# Reading a nanobody interface on a DUF309 helix

A phenylalanine projects from a helix of the target, a bacterial DUF309 domain-containing protein, with aliphatic and charged side chains around it. The binder is a nanobody, numbered sequentially along its chain. All structures and binding effects here come from evaluating computer-built interfaces, not from measurement.

Target: MLPDPWVERAWEIHRQLECLPVGTILKATVWLEERHRKAPHWKTAVAIALHYLVLAIREEGQAHADMIEEYLFRAVRWREAAILRLNEICPPTVRQGSGISCGH

Starting binder: EVQLVESGGGLVQPGGSLRLSCAASGRTFKVIAMGWFRQAPGQEREFVALIGRSSGRADYSDSAKGRFTISRDNAKNTVYLQMNSLKPEDTGVYFCAAIGGVRNVALYWGQGTQVTVSS

Initially, the binder's CDR2 and framework cover that phenylalanine, F73, and the target's nearby E69, E70, V76 and R77. Each mutant makes swaps in the incumbent, the best binder so far.

## 1. R57S+G101Y

Problem: Is R57S+G101Y predicted to bind more tightly than the incumbent?

Solution: No; predicted binding is weaker. In CDR2, R57 originally pairs with target E70 and lies against F73, while CDR3's G101 has no steady partner. The mutant cannot be placed reliably, and neither swap can be singled out.

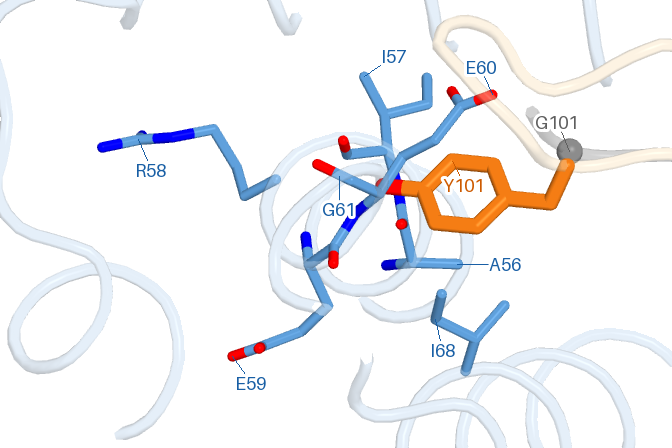
G101Y overlaid on the earlier pose near target I57, E60 and I68, with the old side chain gray, the new orange and target residues blue. Here and below, any dashes link polar atoms that lie close in one sampled model; the text follows the consensus of the predictions, so the two can differ.

## 2. G52N+A106S

Problem: Any predicted binding benefit from G52N+A106S?

Solution: None; the pair is a predicted liability. CDR2's G52 grazes target E69 and F73, and CDR3's A106 grazes target V7. The mutant's pose is uncertain, leaving the cause open.

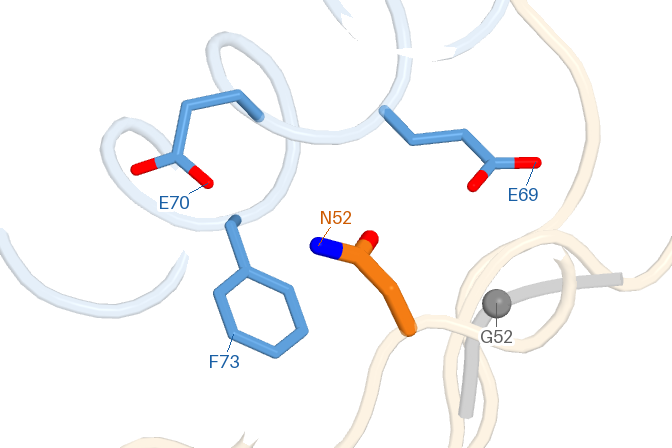
G52N beside target E69, E70 and F73.

## 3. S54K+R57N

Problem: Up, down or flat: how does S54K+R57N affect predicted binding?

Solution: Flat. CDR2 position 54 keeps its backbone hydrogen bond to target E69, which needs no particular side chain. N57 loses the salt bridge to target E70 and only brushes F73, yet the pair is tolerated.

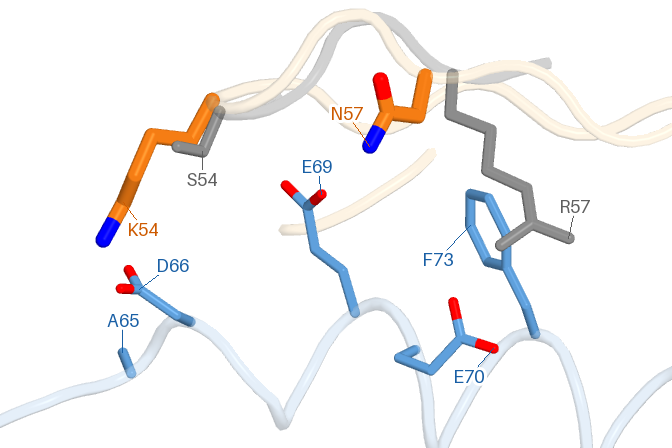
S54K+R57N near target E69, E70 and F73.

## 4. G101M

Problem: Does G101M bind the target more tightly in the model?

Solution: No, predicted binding is essentially unchanged. Methionine reaches target E60, I68 and L72, where glycine had no steady contact. Binder D59 stops packing against target R77, possibly offsetting the gain.

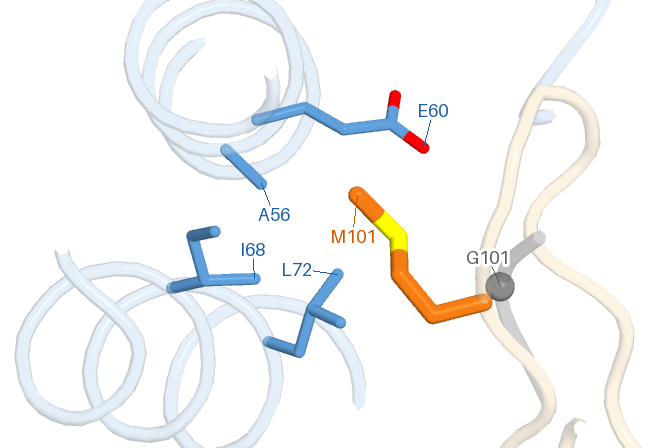
G101M near target E60, I68 and L72, with the old binder overlaid on the new pose.

## 5. S55N

Problem: Any computed binding benefit from S55N?

Solution: No predicted benefit or harm. CDR2's S55 hydrogen-bonds to target E69, which asparagine hardly reaches. Binder S54 gains a hydrogen bond to that glutamate and may compensate.

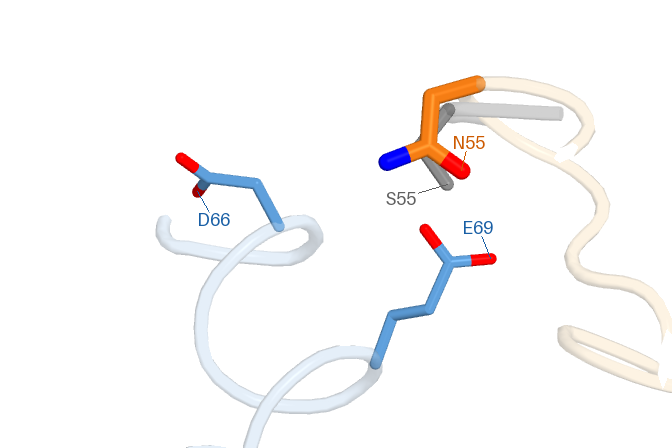
S55N near target D66 and E69.

## 6. L107H

Problem: Does L107H send predicted binding up, down or leave it flat?

Solution: Flat. CDR3's leucine skims target D4 and R79. Histidine packs against D4 and hydrogen-bonds to it, perhaps merely replacing bonds to water.

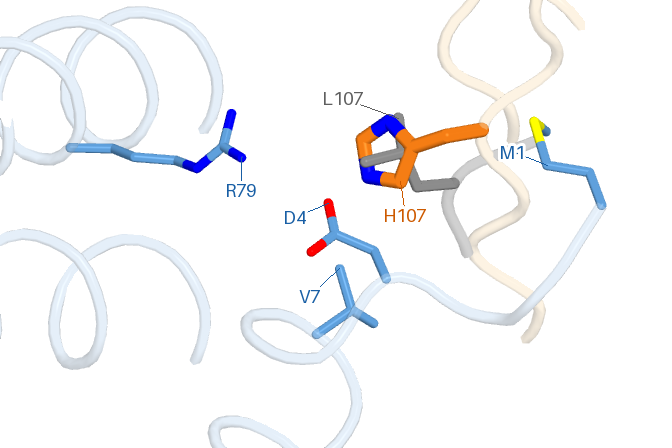
L107H near target D4, V7 and R79.

## 7. G52D

Problem: Is G52D expected to bind more tightly than the incumbent?

Solution: No; predicted binding is much weaker, with no dependable pose. Glycine sits close to target E69 and F73, so aspartate plausibly brings both crowding and charge repulsion.

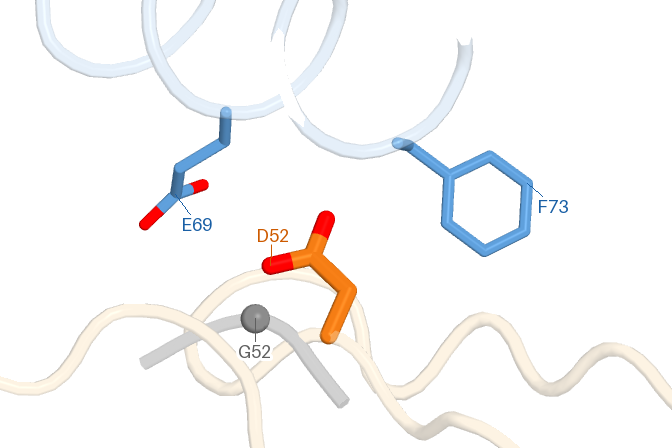
G52D beside target E69 and F73.

## 8. G52L

Problem: Any predicted binding benefit from G52L?

Solution: None; it is a predicted liability, again without a settled pose. Leucine could suit target F73 chemically and carries no charge to repel E69, so limited room is the likelier problem.

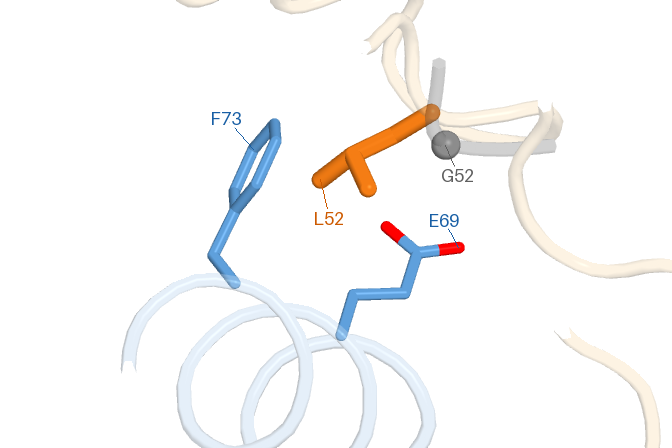
G52L beside target E69 and F73.

## 9. R103G

Problem: Up, down or flat: what does R103G do to predicted binding?

Solution: Sharply up, and this mutant becomes the incumbent. CDR3's arginine only grazes target W11 and E60, and glycine still grazes E60. Contacts do not explain the gain; shedding bulk or freeing the loop might.

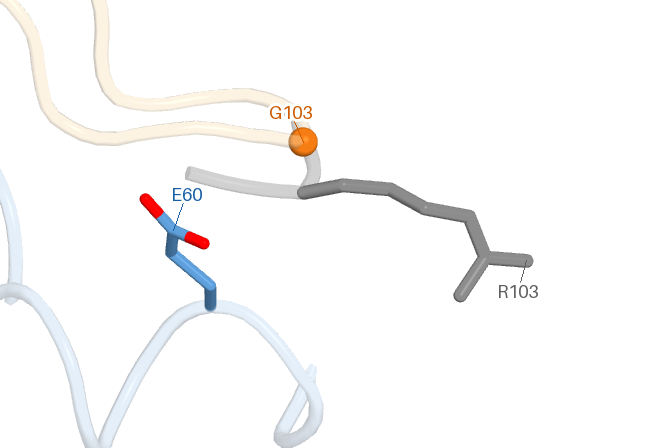
R103G near target E60.

## 10. R57I

Problem: Now carrying G103, is the binder predicted to hold more tightly with R57I?

Solution: No; predicted binding is much weaker. Isoleucine loses the salt bridge to target E70 and most contact with F73. Asparagine lost these too in mutant 3, on a different background and alongside S54K, so isoleucine's branched, nonpolar shape may also matter.

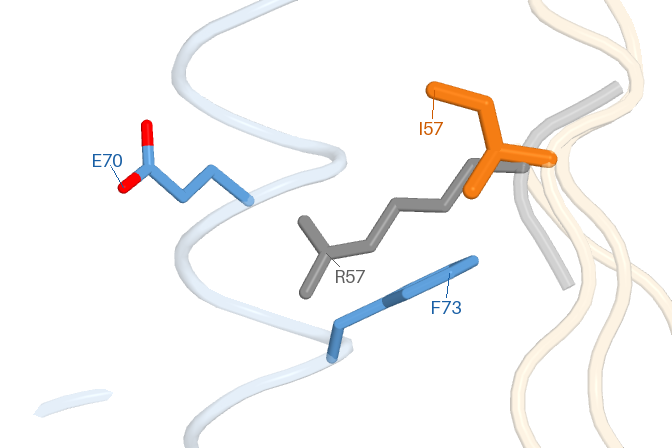
R57I beside target E70 and F73.

## 11. S55N+I99L

Problem: Any modelled binding benefit from S55N+I99L?

Solution: Neither benefit nor harm is predicted. In CDR3, leucine packs against target L72 as isoleucine does. Binder S54 again gains a hydrogen bond to target E69 as position 55 loses one. Binder A33 and W109 also reach target F73 and M1, respectively.

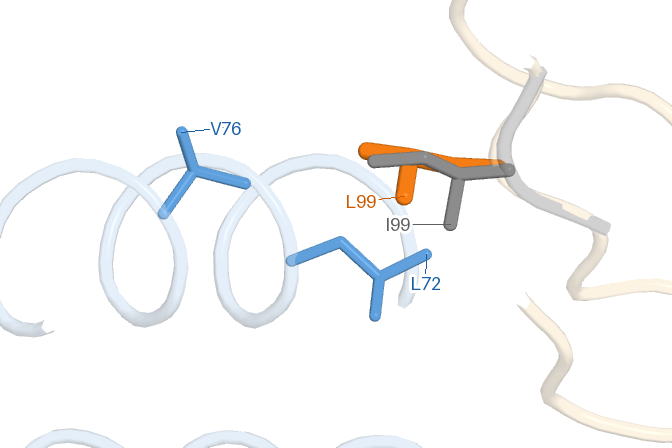
I99L near target L72 and V76.

## 12. A33V+A106Y

Problem: Is predicted binding up, down or flat with A33V+A106Y?

Solution: Flat. CDR1's A33 only skims target F73, whereas valine rests against E69, L72 and F73. Y106 finds no steady partner where alanine brushed target V7. The added packing brings no net gain.

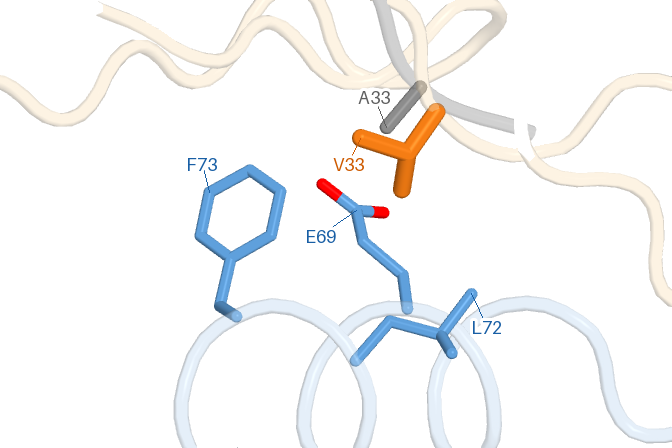
A33V near target E69, L72 and F73.

## 13. L50T+G52I

Problem: Does L50T+G52I tighten predicted binding to the target?

Solution: No; predicted binding is much weaker and the pose unreliable. Threonine shortens CDR2's L50, which covers target F73 and V76, while isoleucine adds bulk near target E69 and F73. Either could contribute.

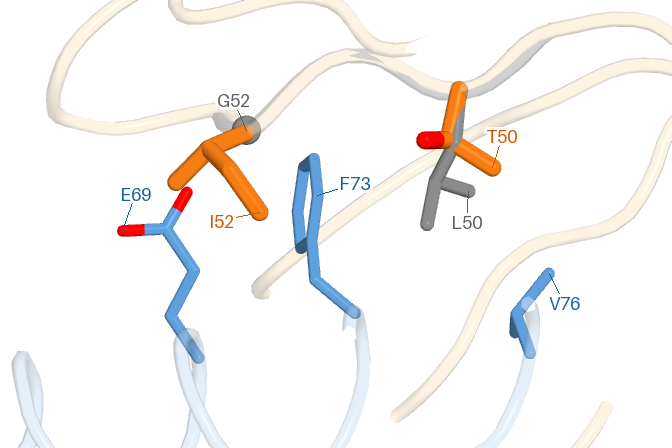
L50T+G52I overlaid on the earlier pose near target E69, F73 and V76.

## 14. A33L+G52V

Problem: Any expected binding benefit from A33L+G52V?

Solution: None; the pair is a predicted liability. Replacing light contacts, L33 presses on target L72 and F73, and V52 on E69 and F73. Binder S55 loses its hydrogen bond to target E69, suggesting that the added bulk displaces CDR2.

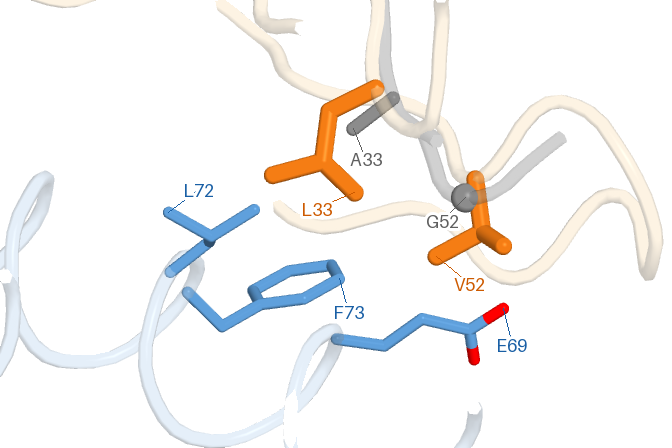
A33L+G52V near target E69, L72 and F73.

## 15. I32Y+L107E

Problem: Up, down or flat: how does I32Y+L107E change predicted binding?

Solution: Strongly up, making this the incumbent. E107 trades leucine's contact with target D4 for packing against V7 and a salt bridge to R79. In CDR1, Y32 gives up isoleucine's contacts with target I68, E69 and L72.

Elsewhere, binder R53 gains target A65 and a salt bridge to D66, and binder E44 reaches target L2, while S55 loses its bond to target E69. The new charge pairs plausibly help, but neither swap is tested alone.

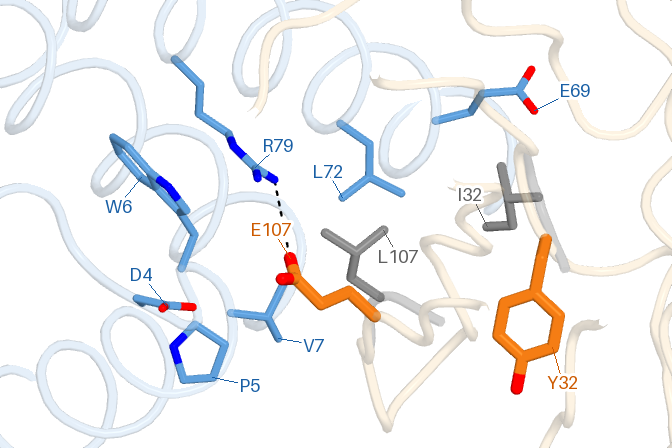
I32Y+L107E near target V7, E69, L72 and R79.

## 16. L50F

Problem: Is L50F predicted to bind more tightly than this incumbent?

Solution: No; predicted binding is weaker. Phenylalanine keeps leucine's contacts with target F73 and V76 and adds L72. However, binder V102 leaves target I68, and E107 exchanges its bridge to target R79 for contacts with P5 and W6. The larger ring may shift the binder.

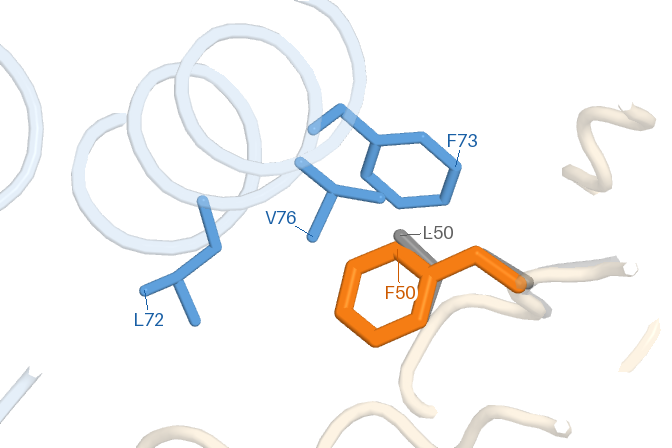
L50F near target L72, F73 and V76.

## 17. G100F+E107I

Problem: Any predicted binding benefit from G100F+E107I?

Solution: None; the pair is a large predicted liability. CDR3's G100 brushes target L72, but phenylalanine finds no steady partner. I107 lies against target D4 and V7 and cannot pair with R79. Binder R53 loses target A65 and D66, and E44 loses target L2, although Y32 gains target E60 and I68. The lost salt bridges may contribute.

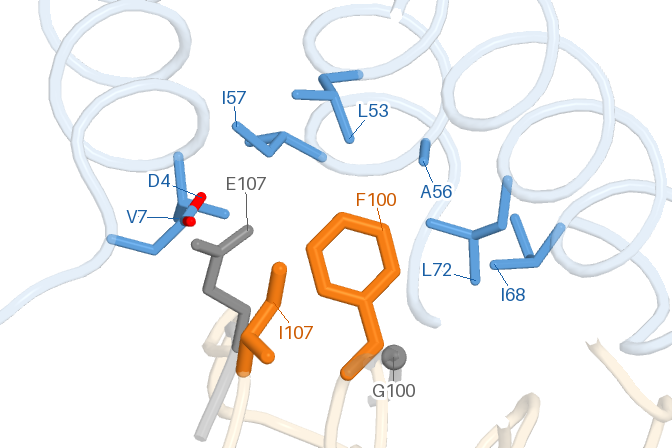
G100F+E107I near target D4, V7, I68 and L72.

## 18. D59T+G100S

Problem: Does predicted binding go up, down or stay flat with D59T+G100S?

Solution: Far down. In CDR2, T59 still touches target F73 and R77 but loses aspartate's salt bridge to R77. S100 grazes target E60 instead of L72. Binder D62 picks up that bridge, yet framework F37 leaves target V76, and F47 leaves target R77 and E80. This disturbed packing may explain the drop, though either swap could cause it.

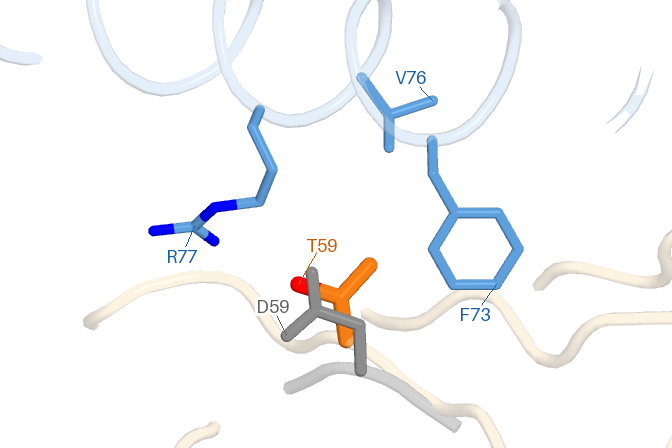
D59T near target F73, V76 and R77.

## What the target wants

The best design carries I32Y+R103G+L107E. It is predicted to bind far better than the start, with a confidently modelled interface.

Final binder: EVQLVESGGGLVQPGGSLRLSCAASGRTFKVYAMGWFRQAPGQEREFVALIGRSSGRADYSDSAKGRFTISRDNAKNTVYLQMNSLKPEDTGVYFCAAIGGVGNVAEYWGQGTQVTVSS

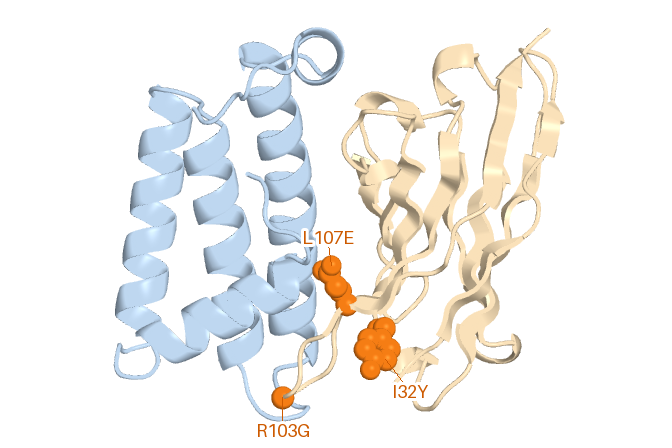
The final complex, with the target pale blue, the binder pale orange and changed side chains as orange spheres.

The predictions favor a hydrophobic center: binder F37, F47, L50 and I99 cover target L72, F73 and V76. Leucine suits position 50, and either isoleucine or leucine serves at 99. In CDR3, V102 meets target A65 and I68, and V105 meets target A56 and I57.

Around this center they favor complementary charges: binder R53 against target D66 and E69, R57 against target E70, and the acidic D59 and E107 against target R77 and R79, respectively. Support for the two acids comes from paired swaps.

Glycine is preferred over arginine at binder position 103 and is the safest choice at 52 and 100, although 100 is never changed alone. The predictions discourage a side chain at 52, especially an acid, along with phenylalanine at 50 and isoleucine at 57. Extra packing is no guarantee of better predicted binding, particularly when it disturbs existing contacts.